# Side-chain changes in a minibinder for 5-formyltetrahydrofolate cyclo-ligase

The surface covered by this binder lay mostly toward the C-terminal end of the target, where strands and loops sat beside a helix from earlier in the chain. The target was 5-formyltetrahydrofolate cyclo-ligase from Massilia, possibly a single domain of it, and the binder was a 63-residue miniprotein.

Target sequence: MRRHLKAERASLDGAGKRERDRRIGDQVLAWWRRTRPPLLAVYWPLSGEPDLSETYARLAQEGAALALPVVLKRHAALAFAAWTPGEAMEVDTMGIAVPAGLRTVARPPALLVPCLGFNEQGYRLGYGGGFYDRTLAAPPHPFTLGIAYACQQAQFAADEHDVPLDTVITEHTELV

Starting binder: MPEFLRRLVEEYDERDLRRAFFMRYRNRNGEVRYTLWFPEGNRSYRIDESEYRAYLRYLRERR

Here is the predicted structure of the unmutated complex.
Amino acid sequence: MRRHLKAERASLDGAGKRERDRRIGDQVLAWWRRTRPPLLAVYWPLSGEPDLSETYARLAQEGAALALPVVLKRHAALAFAAWTPGEAMEVDTMGIAVPAGLRTVARPPALLVPCLGFNEQGYRLGYGGGFYDRTLAAPPHPFTLGIAYACQQAQFAADEHDVPLDTVITEHTELV
Amino acid sequence: MPEFLRRLVEEYDERDLRRAFFMRYRNRNGEVRYTLWFPEGNRSYRIDESEYRAYLRYLRERR
């Protein structure tokens, strides 16, 4: 399943991807304008993930406080570092971009969660590390917005300990 | 009134019901679905189109 979902995502052409990313970003921005969480966790896009960099810049310009996930320990929940779009970045030992001046913060009350797949019940399929599952398990439960393309919707059974996302935003999602 | 809406009316007052908002999406089969969000209490519910329309009708009729 993961291999198929990666292939589906990789098949998006560049112009189509930019437009889908823009649509996803617009809905994230609309949601943020309505909710105004004091801190929002975003993600640094891996190859093929929705690239919301323009949206992050708009969020920061409009006064959003942002954070990026950081892996400090294997098999544990993610930590989070305060992040301003445009600041110096470095690559950690797992190949993940993190702010160079690492300033850890508490888990934000709202998270964008990148998904390799998702099902109709709002459960996500991740890359296999379990980091988001561990992160989302601890109360109080944050607001969670899964980020994916529509083609990444799939049928699969969730694990008994998985936490569903509150919603998944795709290029076909609209705040109403 | 759908069973889902009856339970919400018992749990939430009208102010909370009016402050809630929706994210509309399409599932794999092309069917329209909604996530209904209650920011207070950090609660969300997945509903279908008929439930969404019943929710809106309920609020509209109560001024």

All structures and binding effects here were computed, and none was tested experimentally. Each variant was made from the running best and compared with it. At first that meant the starting binder, which could not be placed reliably on the target.

## Ser44→Ala

The predicted effect of Ser44→Ala, in the binder's third strand, was that binding got neither stronger nor weaker. The change removed a hydroxyl and kept the side chain small. Neither version had a reliable placement, so there were no contacts to compare, and the starting binder remained the running best.

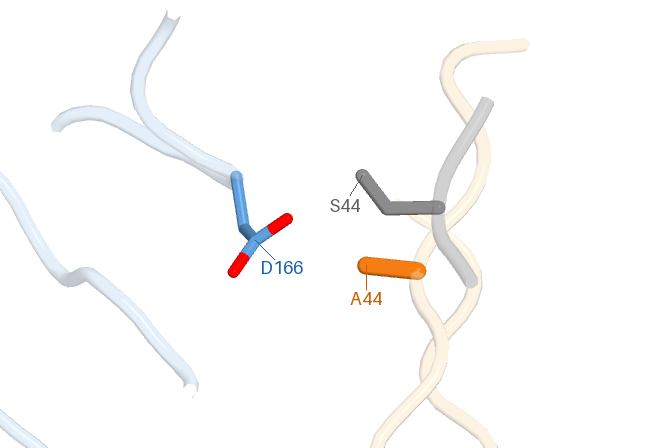
Ser44→Ala near target Asp166, with the old side chain in gray, the new one in orange and target residues in blue. Each close-up shows one of several predicted models, with close polar atoms joined by dashes; the description keeps to bonds found in a majority of the models.

## Phe22→Asp

Our calculations indicated that Phe22→Asp, in the binder's first strand, disfavored complex formation. The binding mode stayed uncertain, leaving no contacts to explain the result. Aspartate is generally a poor strand former and offers little nonpolar surface, either of which may have contributed. Phe22 was kept.

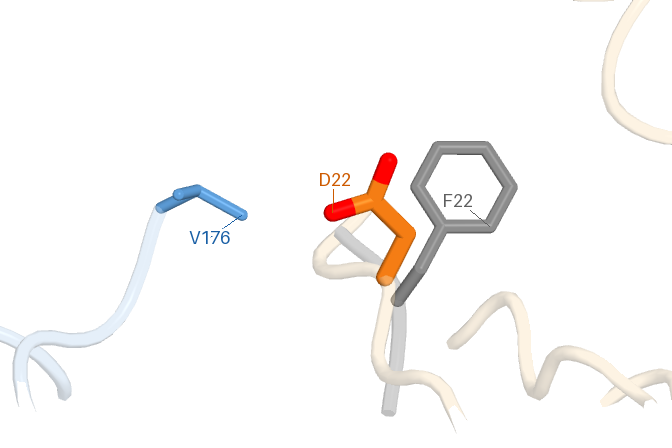
Phe22→Asp near target Val176, with the old binder laid onto the new pose.

## Arg46→Thr

According to the prediction, Arg46→Thr made the binder no better or worse at holding the target. A long, positive side chain in the third strand became short and neutral. With neither version convincingly docked, this said little about what the position could do in a settled interface. The change was not adopted.

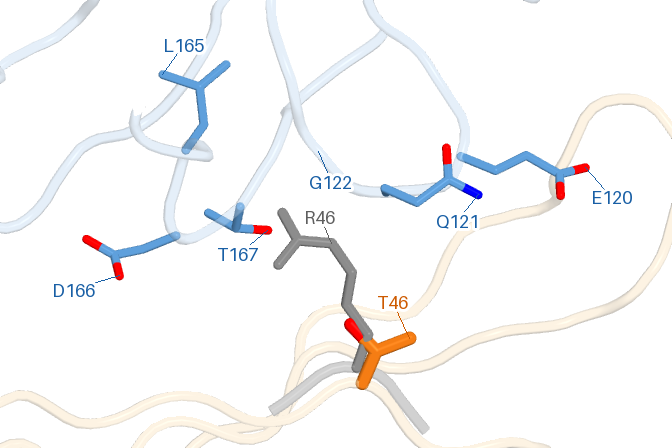
Arg46→Thr with target Glu120, Gln121, Leu165 and Asp166.

## Phe22→Tyr

The binder was altered by Phe22→Tyr, and its modeled grip on the target loosened. Tyrosine kept the aromatic ring and added only a hydroxyl, yet it fared poorly, as aspartate had. Both made the position more polar, but without a trustworthy complex that was only a hint. Phe22 stayed.

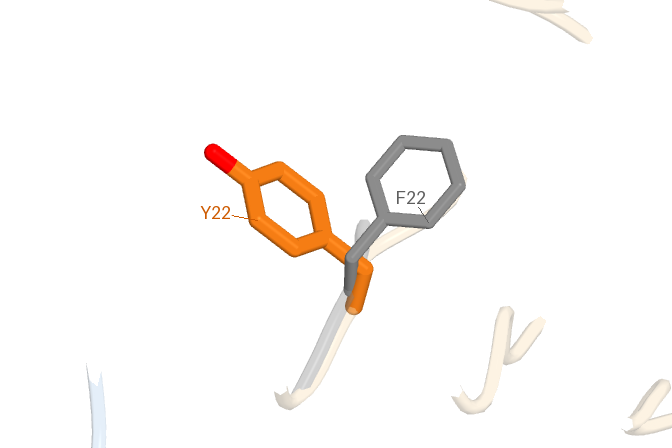
Phe22→Tyr, with the old binder laid onto the new pose and no target residue close enough to draw.

## Ser44→Lys

We evaluated Ser44→Lys, and this binder was predicted to bind more weakly than the running best. Its position on the target was again unresolved. Since alanine had been tolerated, lysine's length or charge may have been the difficulty, though no contact could confirm it. Ser44 was retained.

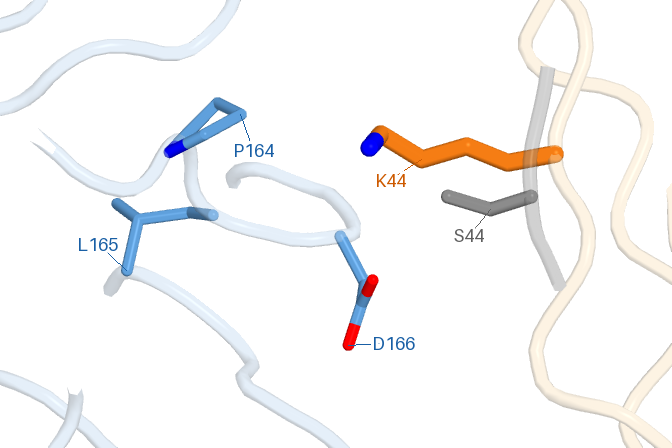
Ser44→Lys beside target Pro164, Leu165 and Asp166.

## Arg24→Thr

The predicted effect of Arg24→Thr was weaker binding. Threonine usually sits well in a strand, but at this first-strand position it gave up arginine's reach and positive charge. No dependable complex emerged to show whether either mattered, and the change was dropped.

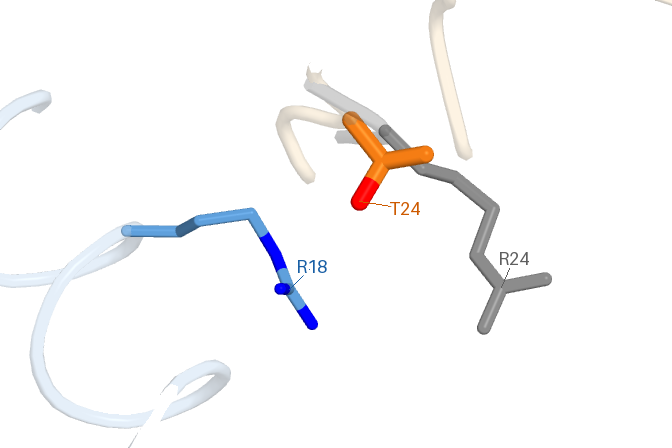
Arg24→Thr near target Arg18, with the old binder laid onto the new pose.

## Tyr34→Asp

Our calculations indicated that Tyr34→Asp worked against complex formation. A large aromatic residue in the binder's second strand became a small acid, which might have cost packing or strand stability. The docking was too uncertain to tell, and the starting binder was still the running best.

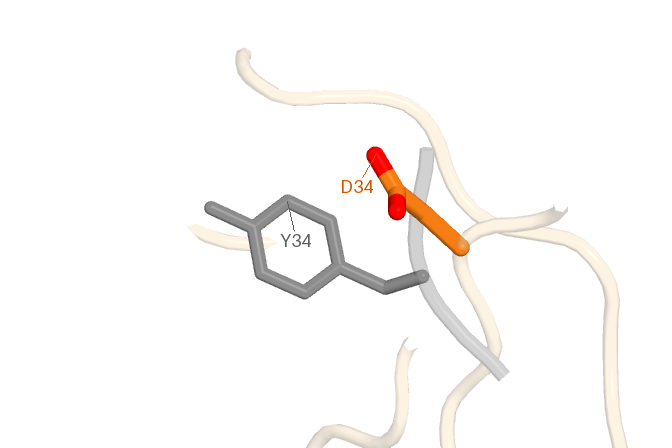
Tyr34→Asp, with the old binder laid onto the new pose and no target residue within drawing range.

## Phe21→Leu

According to the prediction, Phe21→Leu made the binder far better at holding the target. The complex now had a well-defined arrangement, with Leu21, in the binder's first strand, resting against Arg34 in the target's helix.

Arginine's stem offers a nonpolar surface that suits leucine, but that contact alone hardly explained so large a gain. Perhaps the smaller side chain let the binder settle where the rigid ring had not fitted. This variant became the running best.

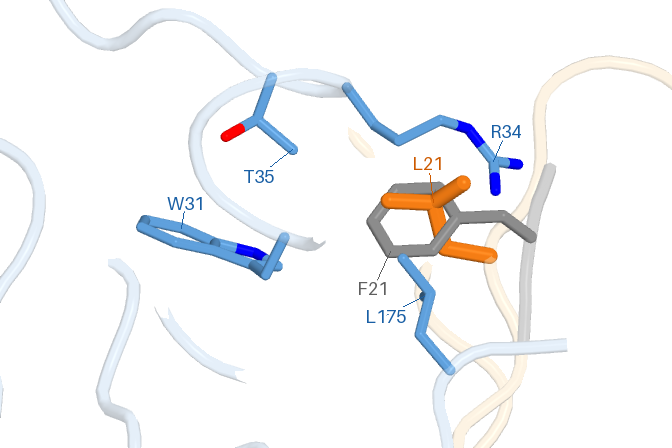
Phe21→Leu among target Trp31, Arg34, Thr35 and Leu175.

## Arg46→Phe

With Arg46→Phe, the binder's predicted grip on the target loosened. Arg46 had lain against target Gln121 and hydrogen-bonded to the backbone of target Leu165. Phenylalanine touched target Gln121, Gly122 and Asp166, but its ring could not supply that bond.

Elsewhere, binder Tyr25 met target Thr173, and binder Arg28 gained a backbone hydrogen bond to target Gln153. Meanwhile binder Met23, Arg28 and Tyr34 lost touch with target Trp31, Gln155 and Val176, respectively. The new packing apparently did not make up for these losses, and Arg46 was kept.

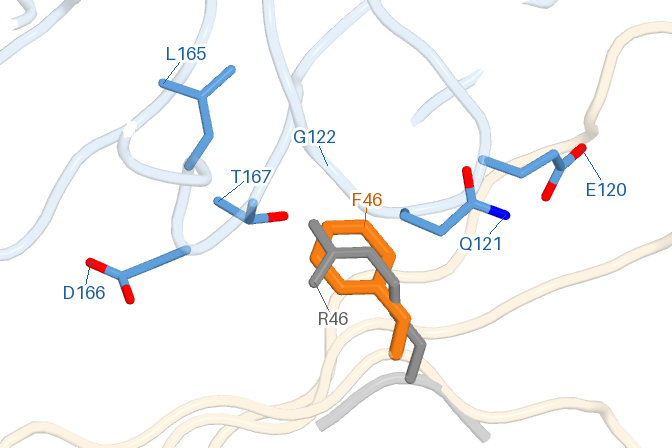
Arg46→Phe with target Gln121, Gly122, Leu165 and Asp166.

## Arg28→Leu

We evaluated Arg28→Leu, and this binder was expected to bind more strongly than the running best. From a binder loop, arginine had leaned on target Gln153 and Gln155. Leucine kept both and added Ala154 between them, suggesting that this target loop suited a compact nonpolar group.

Binder Arg33 also formed a salt bridge with target Glu120, while binder Leu21 slipped away from target Arg34. The benefit may therefore have come partly from a shift beyond the loop. Leu28 was carried forward with Leu21.

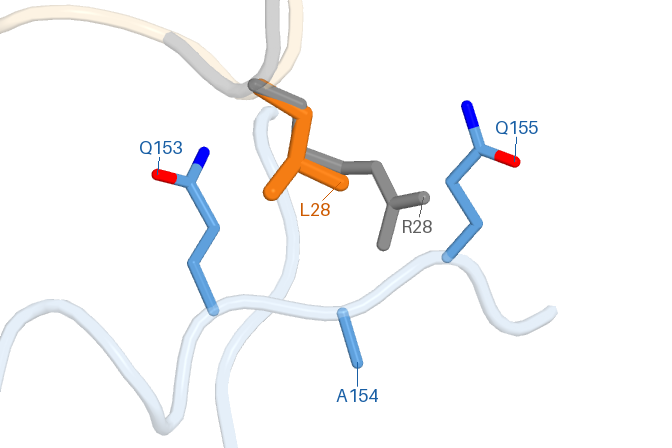
Arg28→Leu against target Gln153, Ala154 and Gln155.

## Arg43→Lys

The expected effect of Arg43→Lys was little or no change in binding. Neither side chain made a consistent contact with the target from this spot in the binder's third strand. A swap that preserved the charge and engaged nothing had little to alter, and the running best stayed as it was.

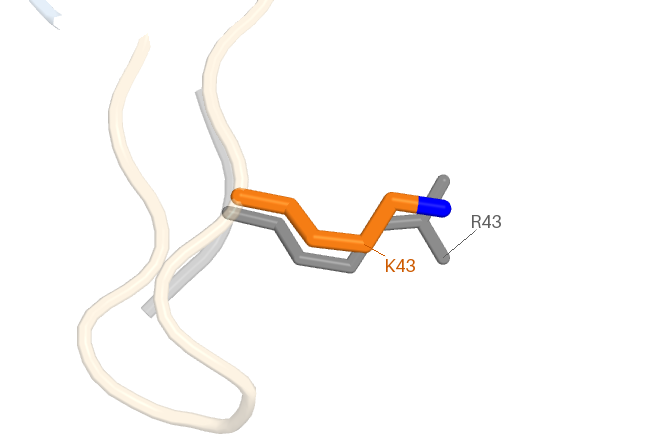
Arg43→Lys, with no target residue near enough to be shown.

## Trp37→Ile

Our calculations indicated that Trp37→Ile was roughly neutral toward complex formation. In the binder's second strand, tryptophan had covered target Thr35 and Phe143, whereas isoleucine reached only Phe143.

Binder Leu21 picked up contacts with target Arg34 and Leu175, but binder Glu31 came close to the like-charged target Glu120. These gains and costs may have canceled. A smaller hydrophobic residue seemed acceptable here, although Trp37 was retained.

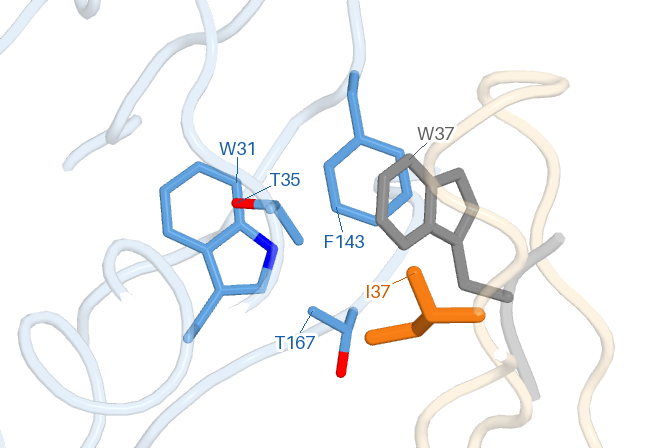
Trp37→Ile near target Trp31, Thr35, Phe143 and Thr167.

## Arg33→His

According to the prediction, Arg33→His made the binder much worse at holding the target. Arg33, in the second strand, had formed a salt bridge with target Glu120. Histidine still touched that glutamate, but it is shorter and mostly uncharged at neutral pH, and the bridge disappeared. That loss probably outweighed the return of binder Leu21 to target Arg34. The change was discarded.

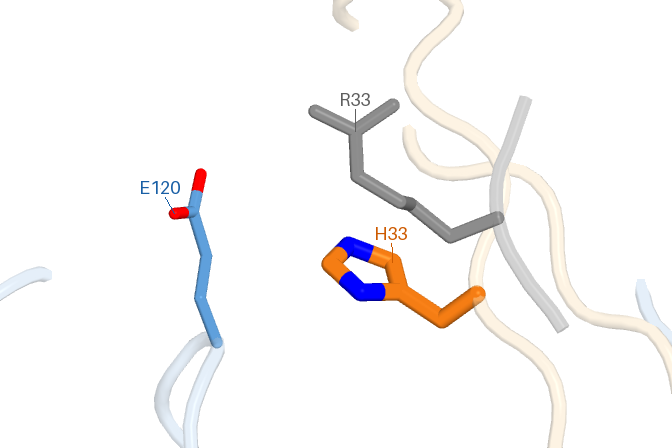
Arg33→His beside target Glu120.

## Arg46→Gln

The binder was altered by Arg46→Gln, and its computed grip loosened sharply. In the running best, Arg46 hydrogen-bonded to the backbones of target Glu120 and Leu165 and rested on Gln121. Glutamine only grazed target Glu120 and Asp166.

Nearby, binder Ser44 traded its hydrogen bond with the side chain of target Asp166 for one with its backbone. Glutamine can donate hydrogen bonds, but it seemed to lack the reach to span these target loops. Arg46 stayed.

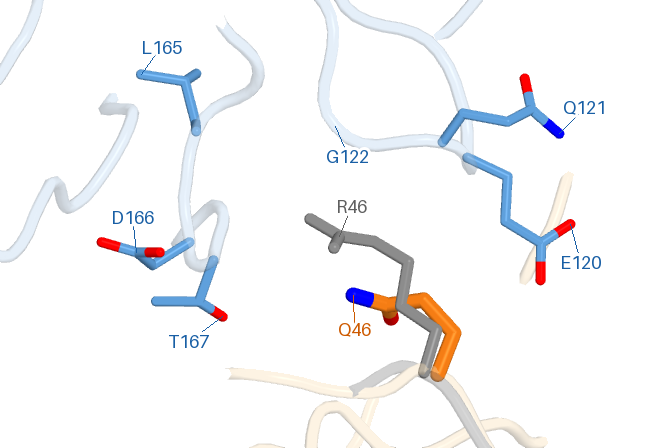
Arg46→Gln among target Glu120, Gln121, Leu165 and Asp166.

## Arg33→Ala

We evaluated Arg33→Ala, and this binder was predicted to bind far more weakly than the running best. The salt bridge with target Glu120 vanished, and alanine found no lasting contact in its place, although binder Leu21 again met target Arg34. Histidine had touched the glutamate and alanine had not, yet both did badly, which pointed to the charge pairing as the important feature. Arg33 was kept.

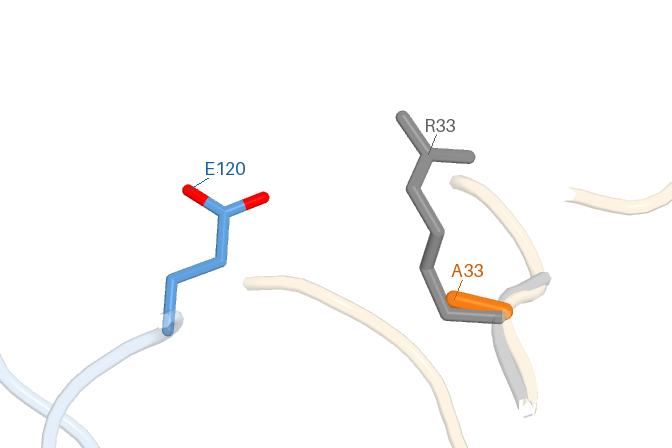
Arg33→Ala near target Glu120.

## Tyr25→Lys

The predicted effect of Tyr25→Lys was much weaker binding. Tyr25, in the binder's first strand, had only brushed target Glu120 and Thr173, but with lysine the whole complex lost its reliable placement.

Such light contacts did not explain the size of the effect. The ring may have supported the binder's own structure or the neighboring interface residues. Placing a positive charge near a glutamate was evidently not enough, and Tyr25 was retained.

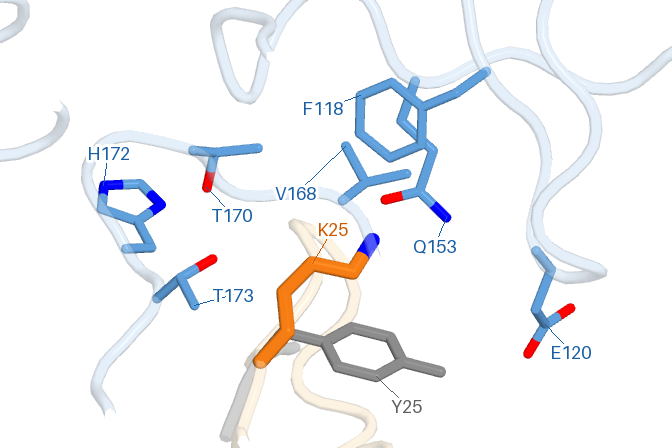
Tyr25→Lys with target Phe118, Glu120, His172 and Thr173.

## Arg46→His

Our calculations indicated that Arg46→His disfavored complex formation. Arginine's hydrogen bonds to the backbones of target Glu120 and Leu165 gave way to glancing contacts with those residues, Gln121 and Asp166. Binder Met23 also lost its contact with target Trp31.

Like phenylalanine and glutamine, histidine failed to reproduce the backbone bonds, which plausibly explained all these losses. Threonine's neutral result had come before the binder had a settled interface to disturb. Arg46 remained.

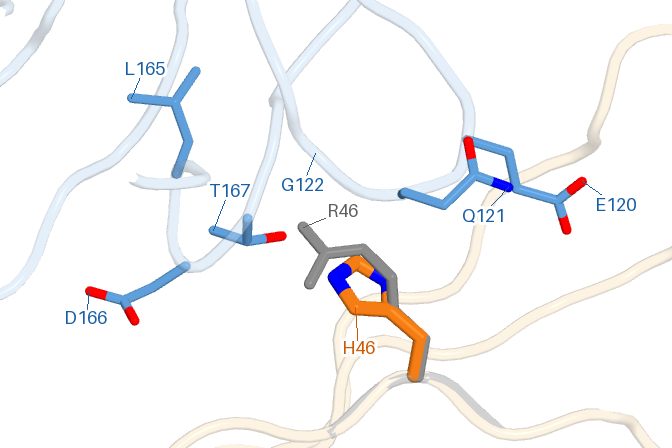
Arg46→His with target Glu120, Gln121, Leu165 and Asp166.

## Met23→Phe

According to the prediction, Met23→Phe made the binder better at holding the target. From the first strand, methionine had occupied a largely nonpolar patch formed by target Trp31, Thr167, Ile169, Thr173 and Leu175. Phenylalanine kept all of these and extended to target Phe143 and Leu145.

The broader ring probably filled the patch more completely, and it had aromatic neighbors there. Binder Leu21 also settled against target Arg34 and Leu175. Phe23 joined Leu21 and Leu28 in the running best.

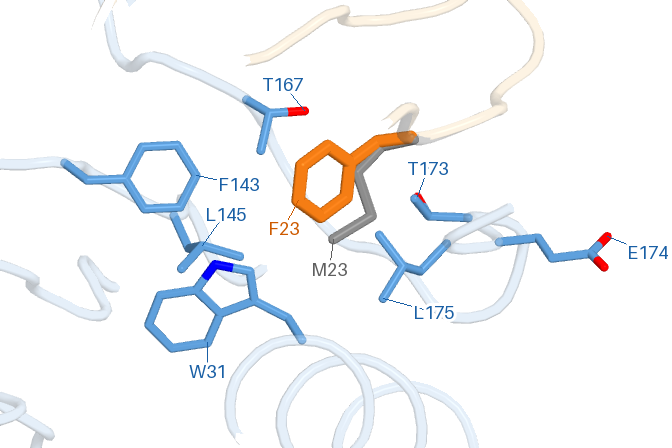
Met23→Phe among target Trp31, Phe143, Leu145, Thr167, Thr173 and Leu175.

## Ser44→Gly

With Ser44→Gly, the binder's modeled grip loosened greatly. Ser44 had sat against target Asp166 and hydrogen-bonded to it. Glycine removed that side chain, and the binder could no longer be positioned with any certainty.

The lost bond may have mattered, but glycine also makes strands more flexible. Alanine's earlier neutral result could not separate these causes, because it came from a binder with no defined binding mode. Ser44 was kept.

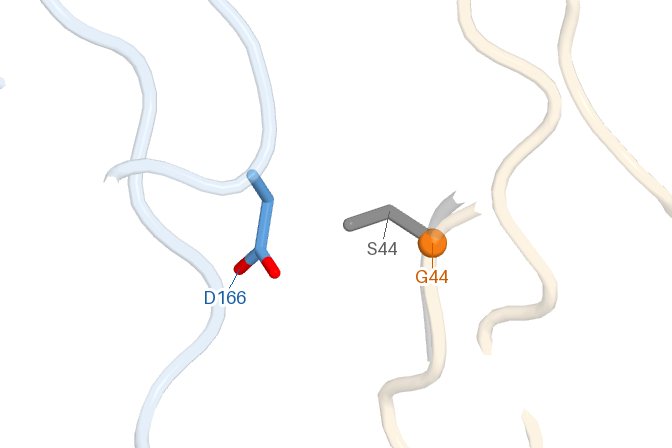
Ser44→Gly beside target Asp166.

## The final design

The best design overall carried Phe21→Leu, Arg28→Leu and Met23→Phe. It was predicted to bind far better than the starting binder, and its modeled interface was well defined.

Final binder: MPEFLRRLVEEYDERDLRRALFFRYRNLNGEVRYTLWFPEGNRSYRIDESEYRAYLRYLRERR

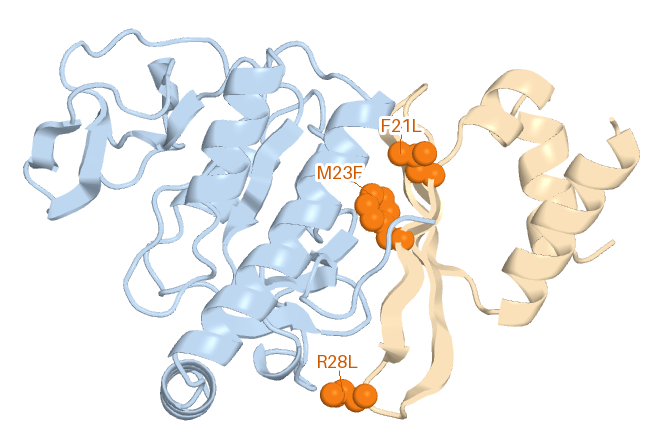
The whole final complex, with the target in pale blue, the binder in pale orange and the side chains that differ from the start as orange spheres.

## What this target wants from a binder

The predictions favored a binder strand laid along the target's C-terminal tail. In the final model, binder Phe22 and Arg24 made backbone-to-backbone hydrogen bonds with target Val176 and Glu174, respectively. Arg24 also formed a salt bridge with Glu174, and binder Phe22, Arg24, Tyr34 and Tyr52 gathered around Val176.

Nonpolar side chains needed to match the space available. The calculations preferred phenylalanine at binder position 23, in the patch around target Trp31, Phe143 and Leu145, but leucine over phenylalanine at 21, beside target Arg34 and Leu175. They also favored leucine at 28, against the target loop from Gln153 to Gln155, while position 37 accepted either tryptophan or isoleucine over target Phe143.

Among polar contacts, the predictions favored keeping binder Arg33 paired with target Glu120, binder Arg46 reaching the backbones of target Glu120, Leu165 and Asp166, and binder Ser44 bonded to target Asp166. Binder Asn27 also hydrogen-bonded to target Glu120, binder Thr35 to target Thr167, and binder Asn42 to the backbones of target His141 and Pro142, though these positions were never varied.

The predictions argued against shorter or uncharged replacements for binder Arg33 and Arg46 in the docked complex, against glycine at 44, and against lysine at 25, however light the tyrosine's contacts looked. With less certainty, because the complex was unresolved when they were tried, they also disfavored aspartate or tyrosine at 22, threonine at 24, aspartate at 34 and lysine at 44.